Edits to an antibody Fv directed at a putative pterin-4-alpha-carbinolamine dehydratase

The surface that the binder covers on its target, a putative pterin-4-alpha-carbinolamine dehydratase, is mostly helical and rich in glutamate, with a few basic and hydrophobic side chains among the acids. All structures here are models, and every effect on binding is a computational judgment of the modelled interface, not a measurement.

Target sequence: MAELLDDDEIESQLPDEWGRDGDEITKTYEFDDYLKGIEFVTKVGEVAEEEFHHPEIIVGYKTVEVRLTSHEEGGITEKDIRLADLFDDER

Starting Fv: VH: EVQLVESGGGLVQPGGSLRLSCAASGFTFDDLIAHWVRQAPGKGLEWVAKIFIVIGSTYYADSVKGRFTISADTSKNTAYLQMNSLRAEDTAVYYCSRFPPEEEEKLTQYWGQGTLVTVSS VL: DIQMTQSPSSLSASVGDRVTITCRASQDNGYLLAWYQQKPGKAPKLLIYSLDELASGVPSRFSGSRSGTDFTLTISSLQPEDFATYYCQQSYNTEQHTFGQGTKVEIK

Residues are numbered sequentially along each chain. In the starting model, VH Phe52, Ile55, Ser57 and Tyr59 gather around target Glu46, VH Lys50 pairs with target Glu50, and VH Leu107 rests on target Phe52. VL covers target Glu51 and the helix bearing Lys79, Arg82 and Leu86. Each mutant is compared with the working design, the best so far, which is initially the starting Fv.

The mutant with arginine in place of both VL Tyr92 and VL Asn93 is predicted to bind about as strongly as the working design. These CDR-L3 positions initially make little contact. VL Arg92 reaches target Leu86 and forms a salt bridge with target Asp89, whose backbone accepts a hydrogen bond from VL Arg93. The new contacts bring no net gain, and neither edit is kept.

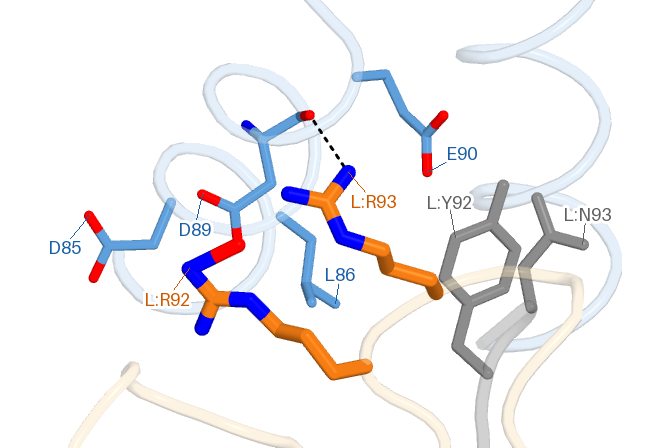
Arginine in place of VL Tyr92 and Asn93 near target Leu86 and Asp89, with old side chains gray, new ones orange and target residues blue. The close-ups each come from a single predicted structure, whose polar contacts are dashed; the text follows the consensus of the predictions, so the two can differ.

The mutant with tyrosine in place of VL Leu32 and arginine in place of VL Leu51 shows far poorer predicted binding. VL Leu32 lies against target Glu51 and Arg82, and VL Leu51 grazes target Glu78 and Arg82. The mutant cannot be placed reliably, so crowding or repulsion near that target arginine is only a conjecture.

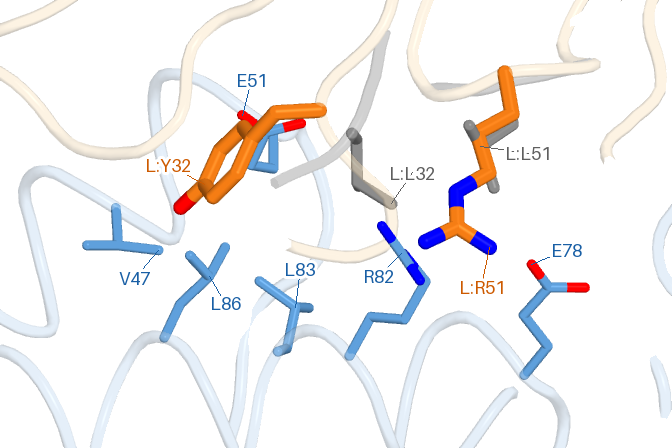
Tyrosine in place of VL Leu32 and arginine in place of VL Leu51, overlaid on the earlier pose near target Glu51, Glu78 and Arg82.

With arginine in place of VH Tyr59 and valine in place of VL Leu51, the Fv is expected to bind far worse. The CDR-H2 tyrosine hydrogen-bonds to both target Lys43 and Glu46, and arginine would plausibly suit the glutamate but repel the lysine. No dependable pose is available to check this.

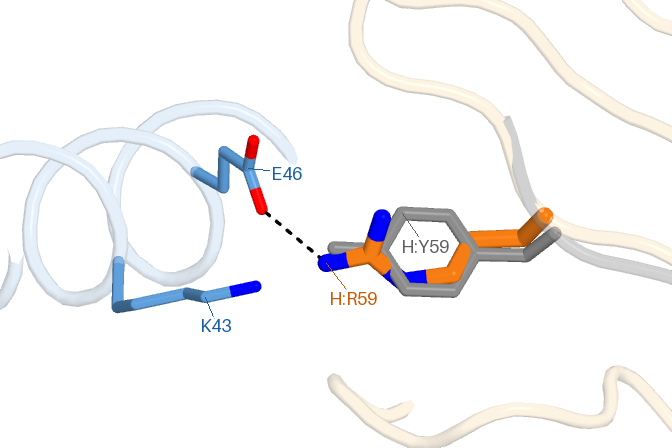
Arginine in place of VH Tyr59, with target Lys43 and Glu46.

Computationally, the Fv carrying leucine in place of VH Tyr59 and glutamate in place of VH Leu107 compares very unfavorably with the working design. Its position on the target is uncertain. Leucine cannot make the tyrosine's hydrogen bonds, and glutamate is a poor substitute for a hydrophobic contact with target Phe52, so either edit could be responsible.

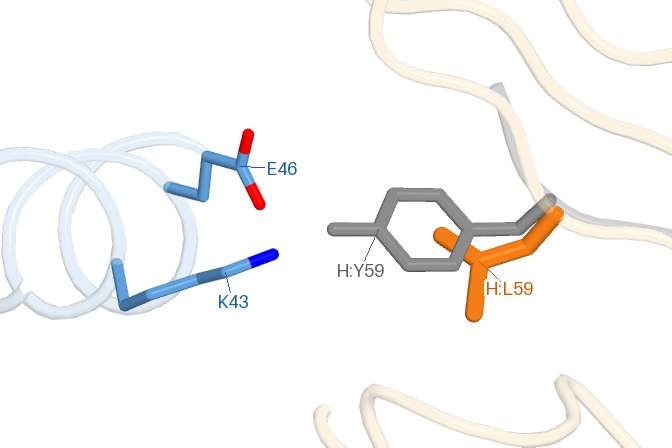
Leucine in place of VH Tyr59, overlaid on the earlier pose beside target Lys43 and Glu46.

The mutant with threonine in place of VH Glu105 and phenylalanine in place of VL Leu32 is predicted to bind more strongly. Threonine removes a negative charge from CDR-H3 close to target Glu72. In CDR-L1, the ring retains the leucine's contacts with target Glu51 and Arg82 and extends to Lys79, Leu83 and Leu86, although VL Ser50 loses its hydrogen bond to the target Glu51 backbone. Reduced repulsion and fuller packing may both contribute, and both edits are carried forward.

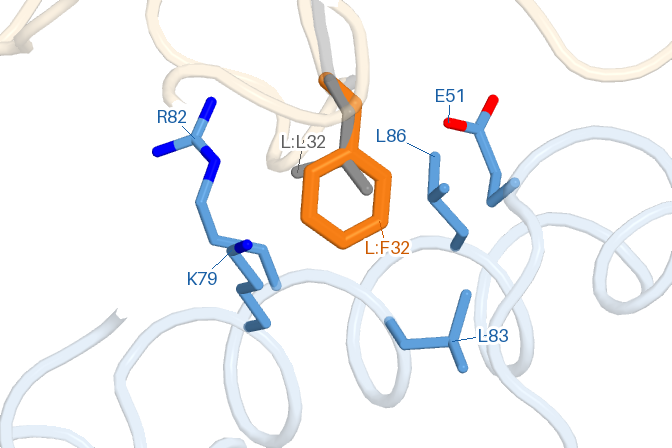
Phenylalanine in place of VL Leu32, among target Glu51, Lys79, Arg82, Leu83 and Leu86.

The mutant with valine in place of VH Pro100 and serine in place of VL Asn93 shows better computed binding. Neither position contacts the target consistently, before or after. Elsewhere, VH Leu32 and Pro101 settle against target Phe52 as VL Tyr49 withdraws, and VH Thr105 gains a hydrogen bond to target Glu72. The benefit appears indirect, perhaps through an adjustment of CDR-H3. Both edits join the working design.

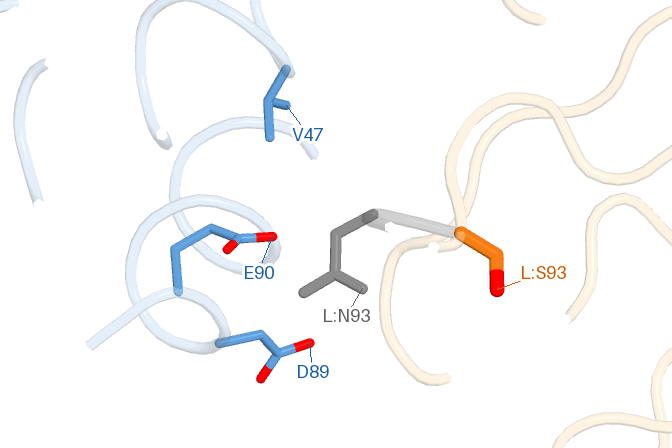
Serine in place of VL Asn93, with target Val47, Asp89 and Glu90.

With alanine in place of VL Leu51 and serine in place of VL Thr94, the Fv is expected to bind far worse. Old and new residues make glancing contact at most, but target Arg82 loses its salt bridge to VL Asp28 and its hydrogen bond to the VL Tyr31 backbone. A new bond from the VL Ser50 backbone apparently does not compensate. The leucine may help to position the neighboring loop.

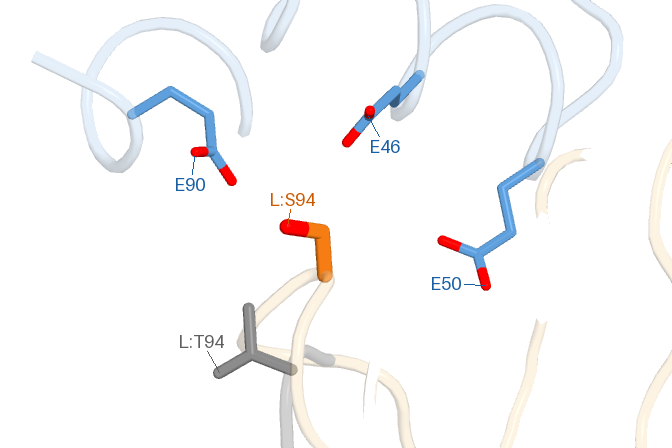
Serine in place of VL Thr94, with target Glu46, Glu50 and Glu90.

Computationally, the Fv carrying aspartate in place of VH Tyr59 and lysine in place of VL Tyr31 binds much less favorably. Aspartate loses the hydrogen bonds to target Lys43 and Glu46. Lysine only brushes target Arg82 and Leu86, where VL Tyr31 supplies a backbone hydrogen bond and packing, respectively. The salt bridge from VL Asp52 to target Lys79 also disappears, so both chains give up contacts.

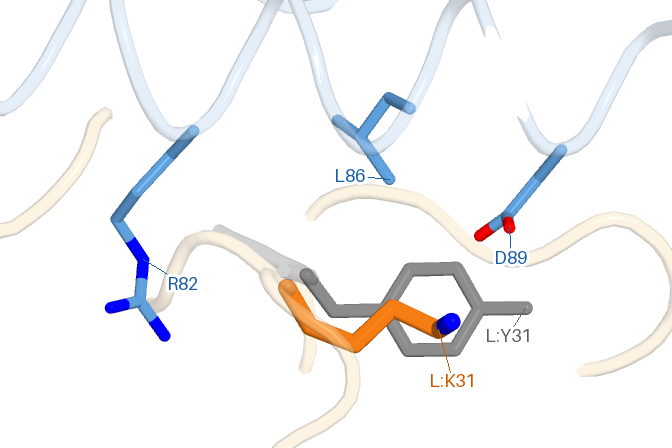
Lysine in place of VL Tyr31, with target Arg82, Leu86 and Asp89.

The mutant with proline in place of VH Leu32, leucine in place of VH Phe52 and serine in place of VL Asp28 is predicted to bind far less strongly. The original residues respectively lie against target Phe52, cover target Glu46 and pair with target Arg82. With separate parts of the interface altered and no trustworthy pose, the loss cannot be apportioned.

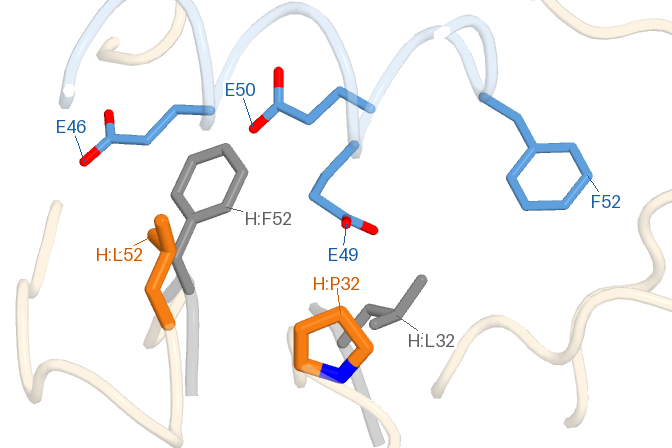
Leucine in place of VH Phe52 and proline in place of VH Leu32, with target Glu46, Glu50 and Phe52.

The mutant with asparagine in place of VH Lys106, glycine in place of VL Leu51 and threonine in place of VL Glu53 shows much poorer modelled binding. VH position 106 stays marginal, and the glycine makes no lasting contact. Target Lys79 loses its salt bridges to both VL Glu53 and Asp52, while VL Tyr31 releases target Arg82 and Leu86. These losses probably outweigh new contacts from VL Tyr92 to target Leu86 and Asp89.

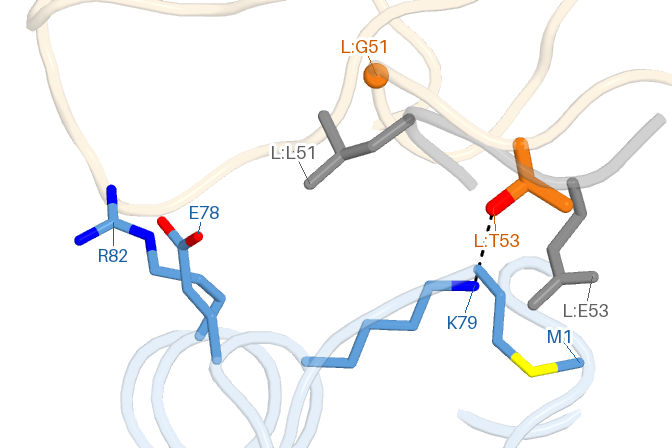
Threonine in place of VL Glu53 and glycine in place of VL Leu51, with target Glu78, Lys79 and Arg82.

With alanine in place of VH Lys106 and tyrosine in place of VH Leu107, the Fv is expected to bind worse. Alanine, like lysine, only skims target Phe52. Tyrosine keeps the leucine's packing there and adds a hydrogen bond to the target Glu49 backbone. However, VH Leu32 comes away from target Phe52 and VL Tyr31 from target Leu86, which may cost more than the bond provides.

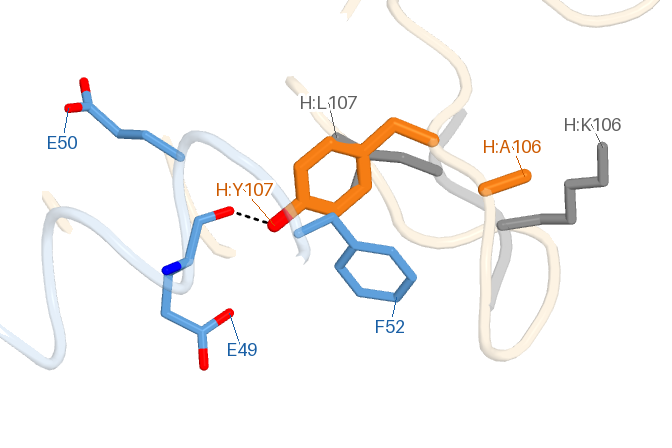
Tyrosine in place of VH Leu107 and alanine in place of VH Lys106, with target Glu49 and Phe52.

Computationally, the Fv carrying arginine in place of VL Gly30 and glycine in place of VL Ser50 compares unfavorably with the working design. Both original residues touch the target only lightly. The arginine lies against target Asp85, while the new glycine falls out of contact. Salt bridges from VL Asp28 to target Arg82 and from VL Asp52 to target Lys79 are lost, a likely source of the decline.

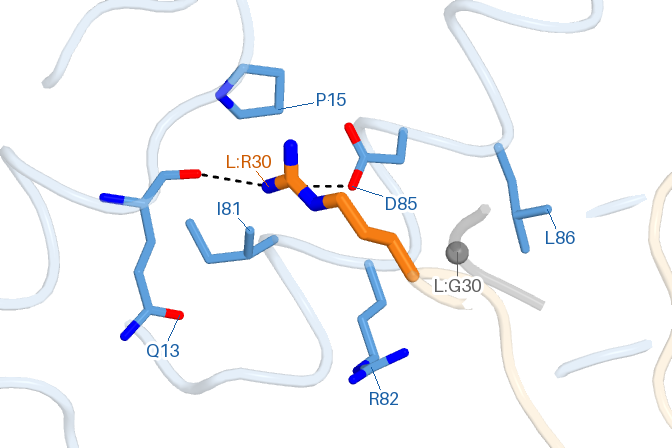
Arginine in place of VL Gly30, with target Arg82, Asp85 and Leu86.

The mutant with asparagine in place of VH Tyr59 and phenylalanine in place of VL Tyr49 is predicted to bind much less strongly. Asparagine is polar but seemingly too short to reach target Lys43 and Glu46. The VL framework position loses its faint contact with target Phe52, VL Tyr31 leaves target Leu86, and VL Asp52 no longer pairs with target Lys79.

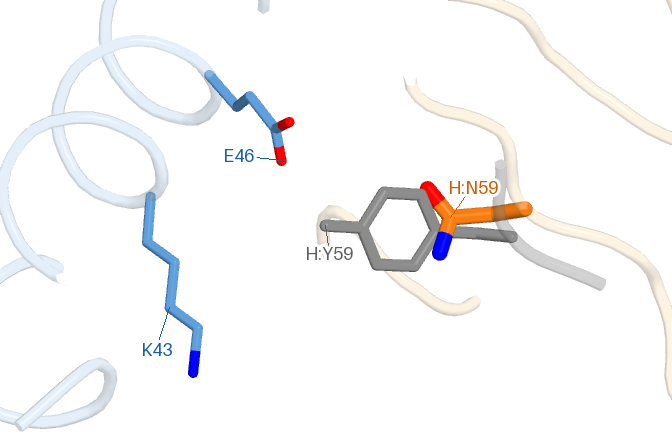
Asparagine in place of VH Tyr59, with target Lys43 and Glu46.

The mutant with threonine in place of VH Ser57 and tryptophan in place of VL Phe32 shows far poorer computed binding. Threonine preserves the hydrogen bond to target Glu46 and adds packing. Tryptophan keeps the phenylalanine's partners except target Lys79, but the salt bridges of VL Asp28 and Asp52 and the backbone bond of VL Tyr31 break. The larger ring may displace its neighbors.

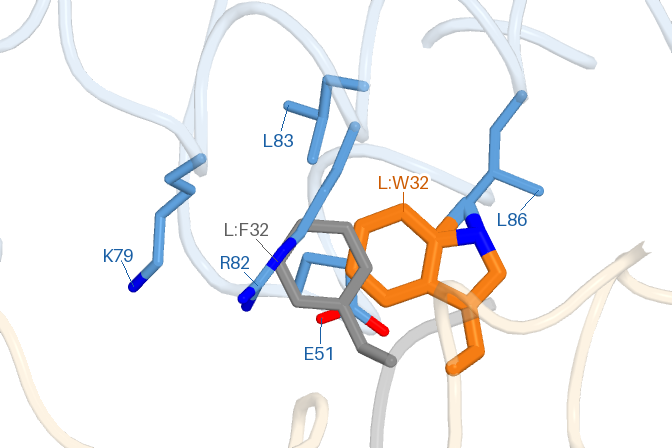
Tryptophan in place of VL Phe32, among target Glu51, Lys79, Arg82, Leu83 and Leu86.

With tyrosine in place of VH Phe52, histidine in place of VL Asn29 and glycine in place of VL Ser50, the Fv is expected to bind far worse. Tyrosine stays against target Glu46 and adds a hydrogen bond to target Glu50, histidine turns a slight contact with target Asp89 into a hydrogen bond, and VL position 50 remains peripheral. The contacts do not explain this result.

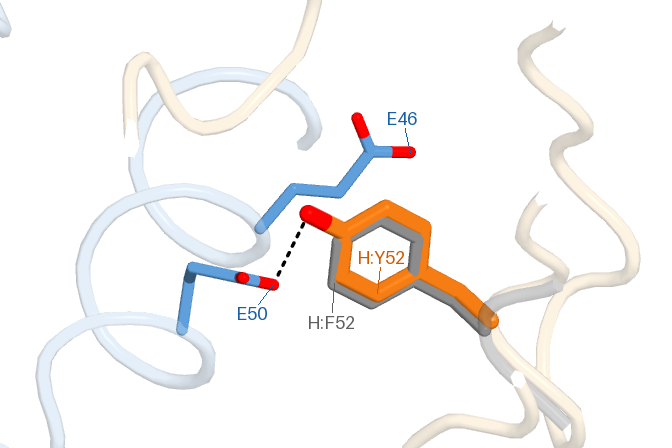
Tyrosine in place of VH Phe52, with target Glu46 and Glu50.

Computationally, the Fv carrying threonine in place of VH Lys106 and asparagine in place of VL His97 binds less favorably. Threonine grazes target Phe52 as the lysine does, and asparagine hydrogen-bonds to target Glu50, which the histidine hardly reaches. VL Tyr92 also gains contact with target Leu86, leaving the decline unexplained.

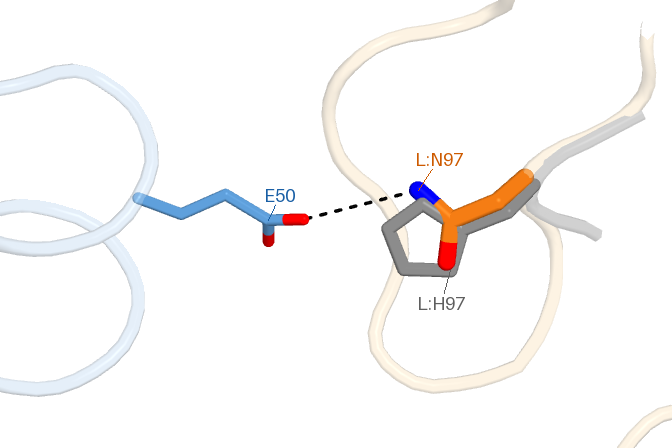
Asparagine in place of VL His97, with target Glu50.

The mutant with serine in place of VH Glu103 and glycine in place of both VL Tyr92 and VL Glu95 is predicted to bind more strongly. In the working design VL Tyr92 rests on target Val47 and Glu50, whereas glycine hydrogen-bonds through its backbone to target Glu50 and Glu51. The other two positions make little or no contact in either design, but removing their acids may ease repulsion from this acidic surface. No edit is isolated, and all three are kept.

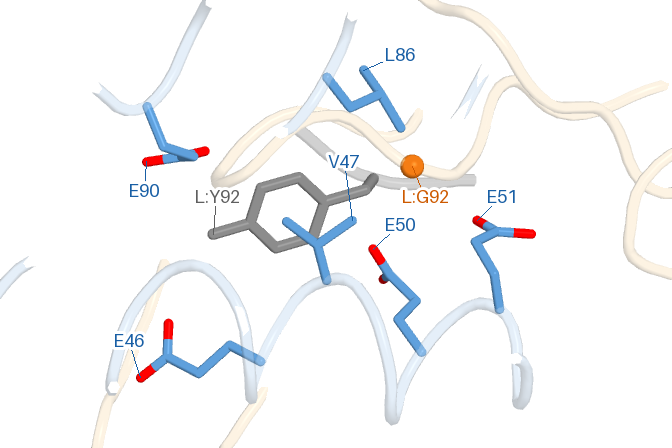
Glycine in place of VL Tyr92, with target Val47, Glu50 and Glu51.

This mutant is the best design overall, differing from the start by VH Val100, Ser103 and Thr105 and VL Phe32, Gly92, Ser93 and Gly95. Its predicted binding is far better than that of the starting Fv, with moderate confidence in the modelled interface.

Final Fv: VH: EVQLVESGGGLVQPGGSLRLSCAASGFTFDDLIAHWVRQAPGKGLEWVAKIFIVIGSTYYADSVKGRFTISADTSKNTAYLQMNSLRAEDTAVYYCSRFVPESETKLTQYWGQGTLVTVSS VL: DIQMTQSPSSLSASVGDRVTITCRASQDNGYFLAWYQQKPGKAPKLLIYSLDELASGVPSRFSGSRSGTDFTLTISSLQPEDFATYYCQQSGSTGQHTFGQGTKVEIK

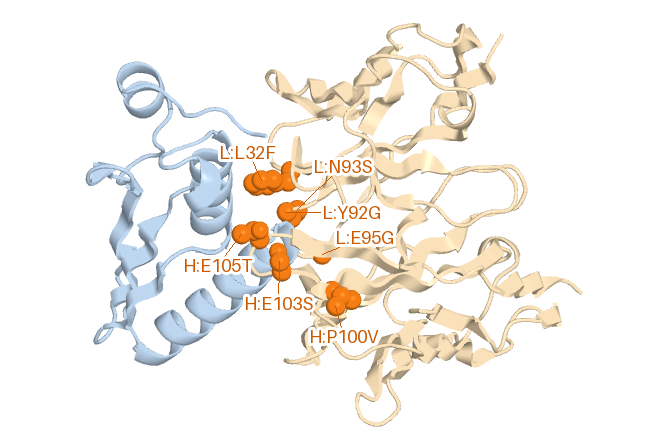
The whole final complex, with the target pale blue, the binder pale orange and side chains that differ from the start as orange spheres.

On VH, the predictions favor Tyr59 spanning target Lys43 and Glu46, supported by VH Phe52, Ile55 and Ser57. They also favor VH Lys50 opposite target Glu50, nonpolar VH Leu32, Pro101 and Leu107 around target Phe52, and a neutral hydrogen-bonding residue at VH position 105 beside target Glu72. On VL, they favor Phe32 and Tyr31 against the helix bearing target Arg82 and Leu86, acids at positions 28, 52 and 53 to pair with target Arg82 and Lys79, and a glycine at position 92 offering its backbone to target Glu50 and Glu51.

Since edits always come in combination, individual preferences remain inferences. The predictions discourage replacing VH Tyr59 or VL Leu51, enlarging VL Phe32, and leaving unpaired acids near the target's glutamates. They also disfavor new peripheral contacts gained at the expense of the salt bridges to target Lys79 and Arg82.